# Editing a nanobody against a DUF2170 family protein

The target, a DUF2170 family protein: MDAVLQQRISEAGQRLAGQLGAFDVARIPGEVVVFKVEITGREELPIFITQADSQILCICYLWTESDIAPSRRTALLEAMLDLNIAIPLSSFGRIGDKYLIYGALACEAGADDLAQDLLALSDNAVDALEAMAEYLH

The starting nanobody, numbered sequentially rather than by an antibody scheme: QVQLVESGGGLVQPGGSLRLSCAASGSISSLVAIGWYRQAPGEQRESVASMILGRYIRYADSVKGRFTISRDNAKNTVALQMNSLKPEDTAVYYCHALLEEDDGASDYWGQGTQVTVSS

Computed backbone of the complex, before any changes:
């Protein structure tokens, strides 16, 4: 299972040559199966990928609660909710004090589908940082 | 640096329930997994429940259907609801977080909370 998902991620990166920088795909050491994808030119926005029974989940962390200007927090949260319907293939979310953008696919998705979702996720992450900069310190 | 603080342990009769809570504090770069381990005296520490990338939940076979892991993002806490407790659930329960940091993956552990199921 680990090797199959890792190979699909690597193949997705190959299919995105010319659109994104090279993928560096590494399994995070430990009992859980999670891959870290670093994209050349976007190393500050790594993508974390895992697979469970029904889905492949891809997450890119964006900012934390402490990054948010307190007086602008409500406006930021509303902007994220509003953009969730407009952003293709990705959605904003929160885990603990970490804000993120994520996409999910069926567990049988092939490298073409994964490439489409990862391209969207990476582009949307960059766009989100630019669009939301005014709400952050 | 991340600090994890457990609460909610105690003494309970077989068939009873307890709810453990783990509060996380400190700056966390990238959260990979958070969950619960337990260790009985003389035994190795074992995984009980894990929440992977905030979404996927894994349980040890011995606790499936009886234990439920959940998260409260507003309080930055992770809880373990333990129902239908058995004497073999007696152990110190540890909150655990796996993070990806600049120099690689790091494990963080709480101090542990004792759970005793006494017939």

All structures, gains and losses described here were computed, not measured.

## Design 1: L to N at position 53, Y to L at 56, R to W at 58

These edits fell in the binder's CDR2 loop. L53 lay against the target's F48, T50 and I59. Y56 covered target residues T50, A52, Q55 and L57, hydrogen-bonding to Q55, and R58 formed a salt bridge with the target's E31.

The variant was predicted to be strongly affinity-lowering. It had no reliable bound structure, perhaps because it gave up hydrophobic surface and a charge pair together.

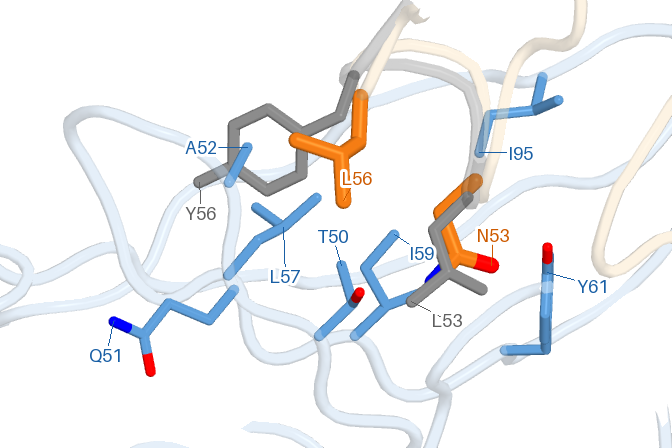
L to N at 53 and Y to L at 56 on the earlier pose, with old side chains gray, new ones orange, and target residues including T50, L57 and I59 blue. Only one of the repeated predictions is pictured each time, with dashes for its possible hydrogen bonds; the text follows the consensus of the predictions, so the two can differ.

## Design 2: I to L at position 52, Y to R at 56, E to L at 100

The binder's I52 touched the target's V32 and T50, beside the patch under Y56. In CDR3, E100 rested on the target's F48 and paired with its K36.

After these edits, predicted affinity was far below the running best's. The new contacts were uncertain, but putting a charge on a largely uncharged patch and removing a salt bridge could both have hurt.

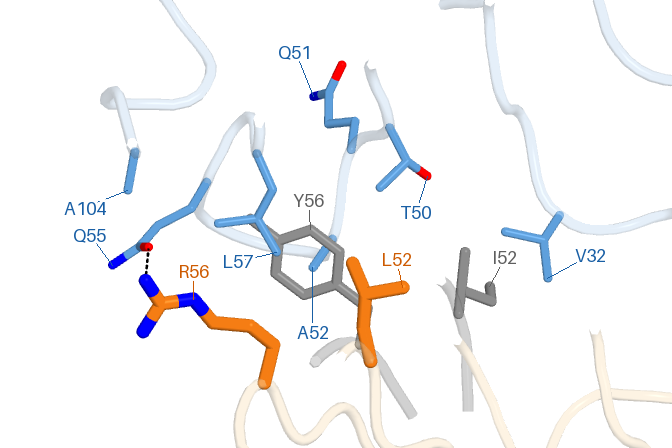
Y to R at 56 and I to L at 52, with target residues V32, T50, Q55 and L57.

## Design 3: G to M at position 54, E to W at 100

G54 in CDR2 only grazed the target's I95, while the binder's E100 offered a negative charge to the target's K36.

The computed binding outlook was strongly negative, with no dependable placement on the target. Tryptophan could not keep the salt bridge, and methionine may have strained a loop shaped around glycine.

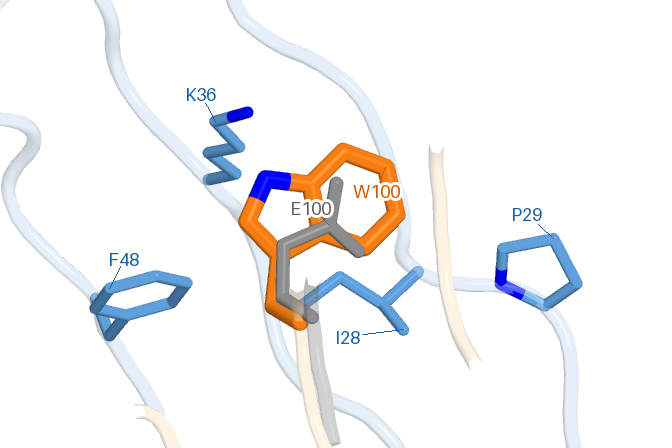
E to W at 100, laid onto the earlier pose near target residues K36 and F48.

## Design 4: G to S at position 26, A to N at 33

In CDR1, G26 had no lasting contact with the target, and A33 sat against the target's V32.

This variant was predicted to bind much more weakly than the running best, and its position was unresolved. Polar asparagine may have suited the valine poorly, though an effect of serine on loop shape could not be excluded.

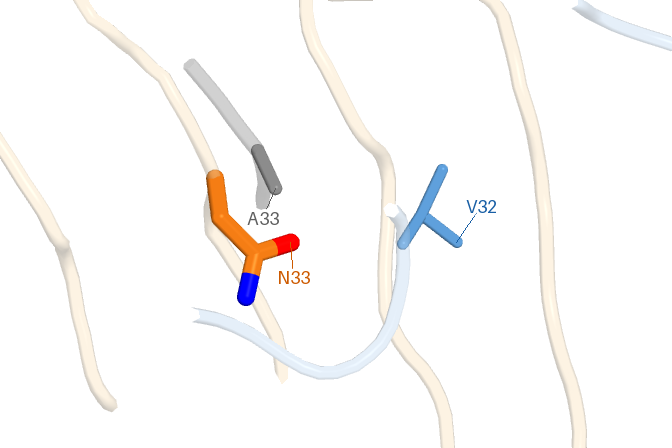
A to N at 33, beside the target's V32.

## Design 5: G to A at position 26, L to R at 31, G to L at 54

The binder's L31 made a backbone hydrogen bond to the target's Y61. Of the two glycines, G26 had no steady partner and G54 brushed the target's I95.

After the edits, modelled affinity was much lower, and no clear complex emerged. A backbone bond needs no particular side chain, so the old contacts did not readily explain the loss.

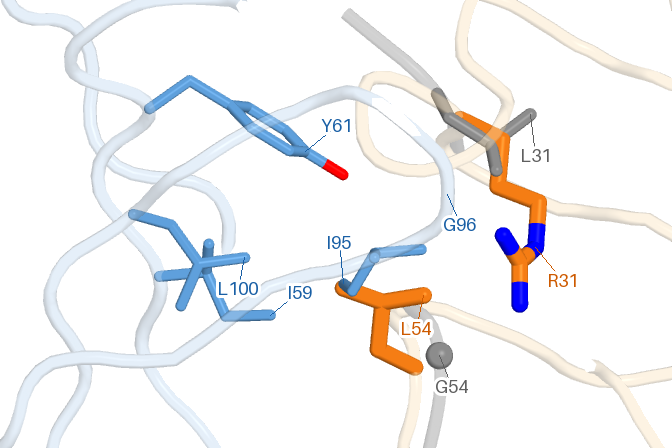
G to L at 54 and L to R at 31, laid onto the earlier pose near target residues I59, Y61 and I95.

## Design 6: I to W at position 28, V to I at 32, Y to L at 56

The binder's I28 skimmed the target's K98, and the binder's V32 nestled against the target's I28 and V34. Y56 spread its ring over the target's T50, A52, Q55 and L57.

The predicted binding outlook was far poorer, without a trustworthy pose. Extra bulk in CDR1 or the missing ring in CDR2 might have been responsible.

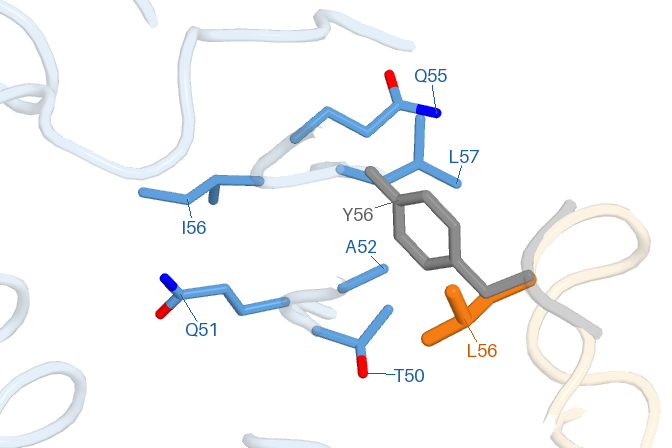
Y to L at 56, with target residues T50, A52, Q55 and L57.

## Design 7: S to T at position 27, G to R at 54, E to R at 100

The binder's S27 and G54 made glancing contact with the target's K98 and I95, respectively. E100 held the salt bridge to the target's K36.

The variant was modelled as sharply affinity-lowering and could not be placed with confidence. Reversing the charge opposite a lysine plausibly turned attraction into repulsion, although that edit was not tested alone.

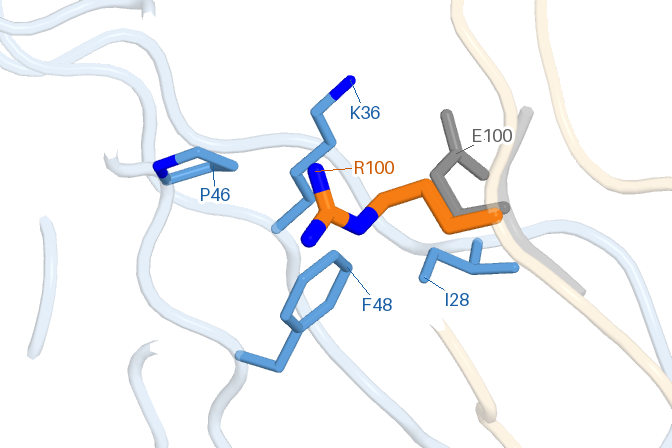
E to R at 100, laid onto the earlier pose near target residues K36 and F48.

## Design 8: L to F at position 31, A to R at 33, R to G at 58

The binder's L31 bonded through its backbone to the target's Y61. A33 met the target's V32, and R58 paired with the neighbouring target residue E31.

After these edits, expected affinity was far lower, so the starting nanobody remained the running best. No convincing interface was found. Glycine removed a charged partner for E31 and may also have loosened CDR2.

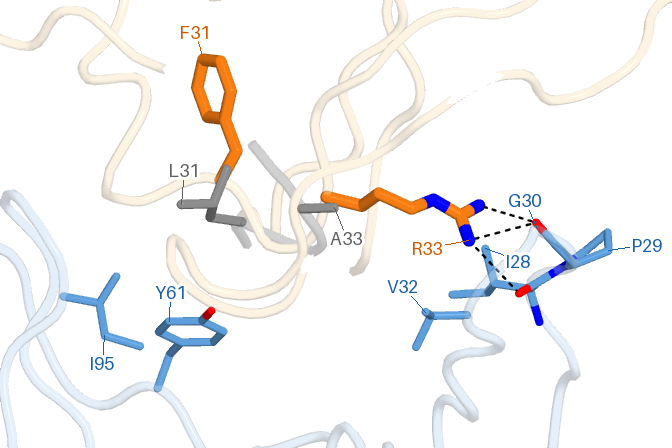
A to R at 33 and L to F at 31, with target residues P29, V32 and Y61.

## Design 9: S to G at position 27, I to V at 28, S to N at 30

In CDR1, S27 and I28 only just reached the target's K98, while S30 lay against the target's F48 and Y61.

The computed binding outlook was positive, and all three edits were carried forward into a new running best.

N30 kept both aromatic contacts and added a hydrogen bond to the target's K98, probably because its amide reached further than serine's hydroxyl. V28 settled against the target's T64, and G27 made no steady contact. Either new contact could have helped, as could the flexibility of glycine.

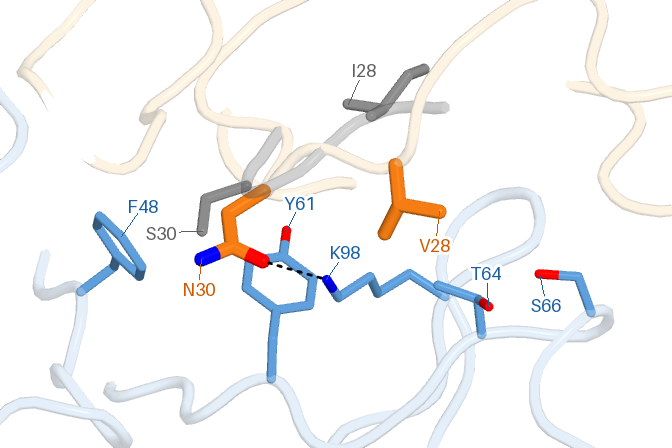
S to N at 30 and I to V at 28, with target residues F48, Y61, T64 and K98.

## Design 10: N to F at position 30, Y to T at 56, L to F at 98

In the running best, N30 bonded to the target's K98, and Y56 contacted the target's T50, A52 and L57. L98 in CDR3 leaned on the target's I28.

This variant was predicted to weaken binding greatly, and its contacts could not be assigned. Phenylalanine lacked asparagine's bonding group, and threonine probably covered less surface than tyrosine.

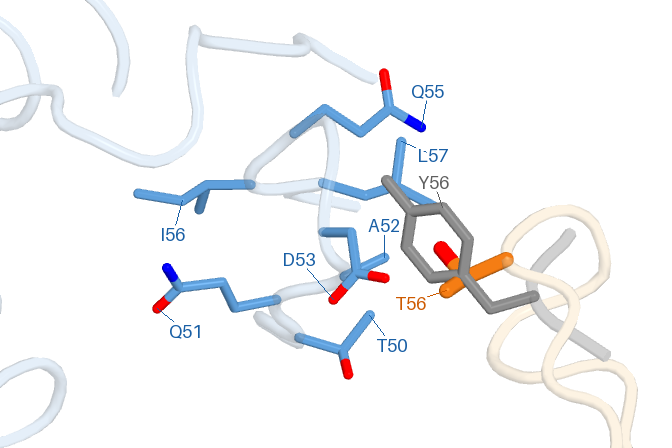
Y to T at 56, with target residues T50, A52 and L57.

## Design 11: N to S at position 30, I to L at 52, R to Y at 55

The binder's N30 engaged the target's F48, Y61 and K98, and I52 touched the target's V32. R55 in CDR2 hydrogen-bonded to the target's Q55 and lay along its L57.

After the edits, predicted affinity was much lower, with no settled binding mode. Serine at 30 had supported an interface in the starting nanobody, so the CDR2 edits seemed likelier causes of so large a drop.

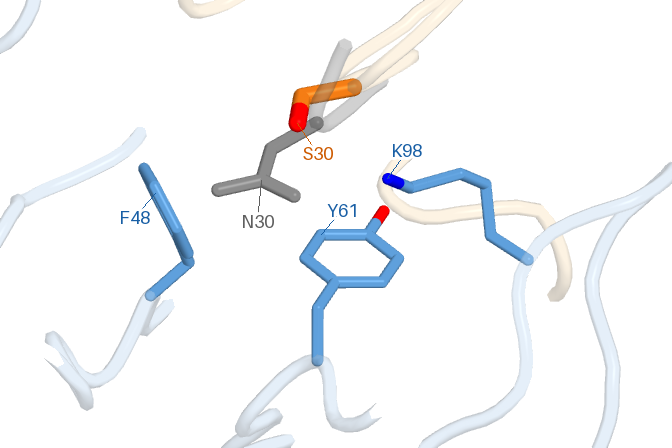
N to S at 30, with target residues F48, Y61 and K98.

## Design 12: V to Q at position 32, R to K at 55

The binder's V32 sat on the target's hydrophobic I28 and V34, while R55 reached the target's Q55 and L57.

The modelled binding outlook was strongly negative, and the geometry was uncertain. Glutamine may have been too polar for that patch, and lysine, despite keeping the charge, may have missed arginine's hydrogen bond.

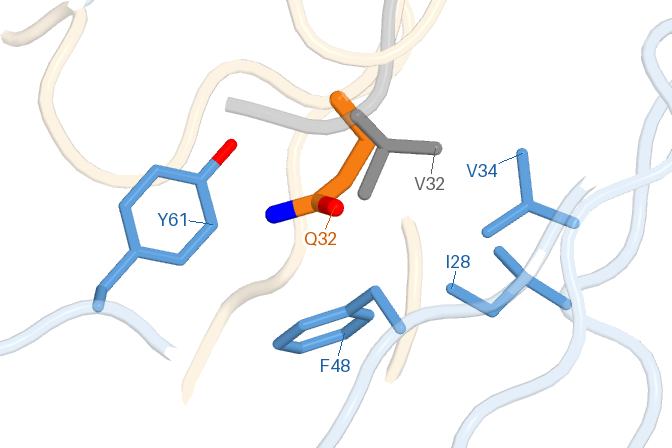
V to Q at 32, with target residues I28, V34 and F48.

## Design 13: N to I at position 30, E to Y at 100

The binder's N30 and E100 both touched the target's F48, and each had a target lysine as a partner, K98 and K36 respectively.

The variant was predicted to be heavily affinity-lowering and yielded no credible pose. Added hydrophobic surface apparently could not replace the two polar interactions.

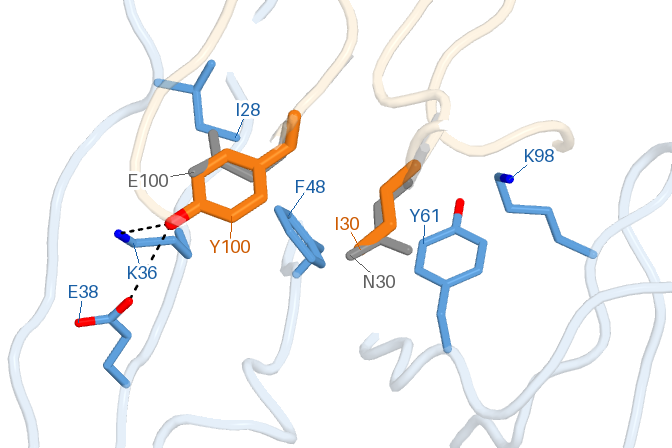
E to Y at 100 and N to I at 30, with target residues K36, F48, Y61 and K98.

## Design 14: A to R at position 33, Y to F at 56

The binder's small A33 touched the target's V32, and Y56 lay over the target's T50, A52 and L57.

After these edits, predicted affinity was higher, and both were kept in the new running best.

R33 hydrogen-bonded to the backbone of the target's P29 and V32, a natural role for a long donor facing a loop. F56 contacted the target's T50, A52, D53, Q55 and L57, suggesting that the ring mattered more than the hydroxyl. Elsewhere, L53 gained contact with the target's L57 and R58 with the target's E31 and V32, while the binder's Y37 lost its contact and hydrogen bond with E31.

Neither edit could be credited alone. Arginine at 33 had also appeared in design 8, so its value probably depended on the surrounding residues.

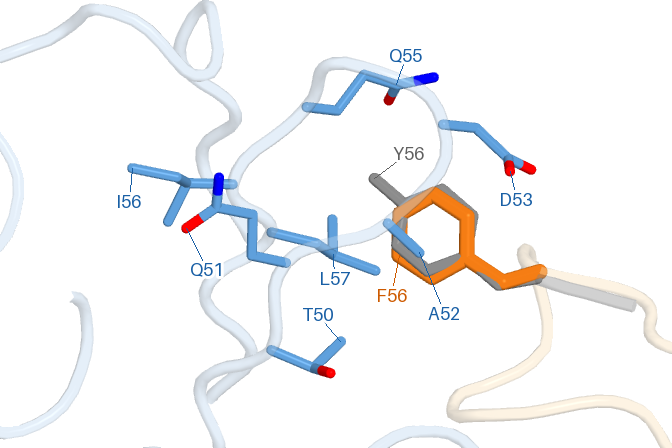
Y to F at 56, with target residues T50, A52, D53, Q55 and L57.

## Design 15: V to A at position 28, R to L at 55

By now, the binder's V28 only brushed the target's T64 and K98. R55 still bonded to the target's Q55 and rested on its L57.

The computed binding outlook was far worse, with no well-defined complex, and neither edit was kept. Leucine's inability to make the side-chain hydrogen bond was a plausible cause.

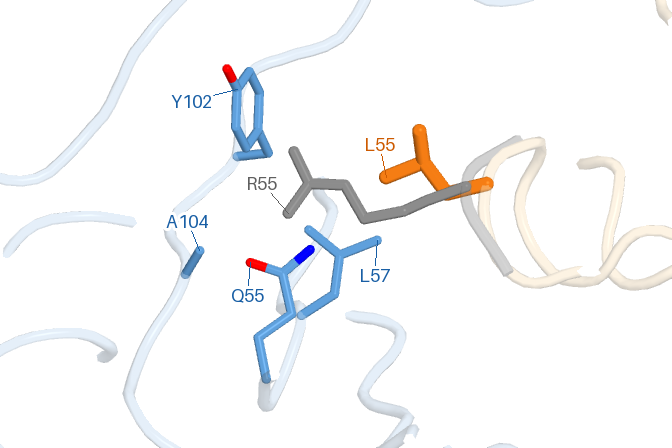
R to L at 55, with target residues Q55, L57, Y102 and A104.

## The final nanobody

Design 14 was the overall best, predicted to bind far better than the start. It carried S to G at position 27, I to V at 28, S to N at 30, A to R at 33 and Y to F at 56.

Its sequence: QVQLVESGGGLVQPGGSLRLSCAASGGVSNLVRIGWYRQAPGEQRESVASMILGRFIRYADSVKGRFTISRDNAKNTVALQMNSLKPEDTAVYYCHALLEEDDGASDYWGQGTQVTVSS

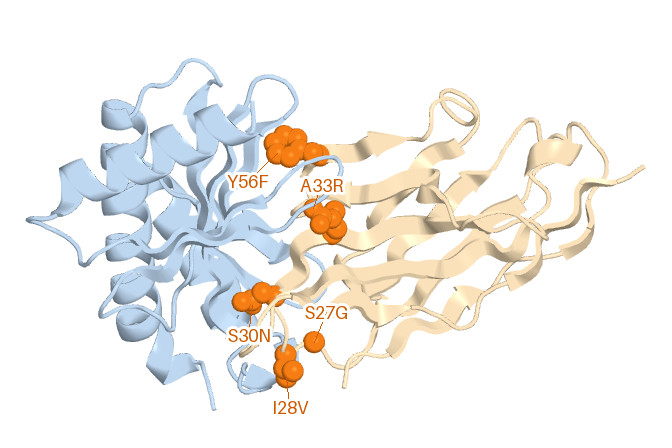
The final complex, with the target pale blue, the binder pale orange and the changed side chains as orange spheres.

## What this target wants from a binder

The predictions favored hydrophobic side chains at binder positions 32, 52 and 53 and an aromatic ring at 56, covering a target surface that included V34, F48, T50 and L57.

Around these, they favored specific polar partners: an amide at 30 for the target's K98, an acid at 100 for its K36, and arginines at 33, 55 and 58 for its loop backbone, Q55 and D53, respectively. The backbone of binder residue L31 held the target's Y61, while framework residues R71, N73 and N76 met the target's R94 to D97 stretch.

They disfavored designs that removed the ring at 56, replaced R55 or E100, enlarged G54 or made position 30 hydrophobic. Every such edit came with others, so these are patterns to avoid rather than isolated effects.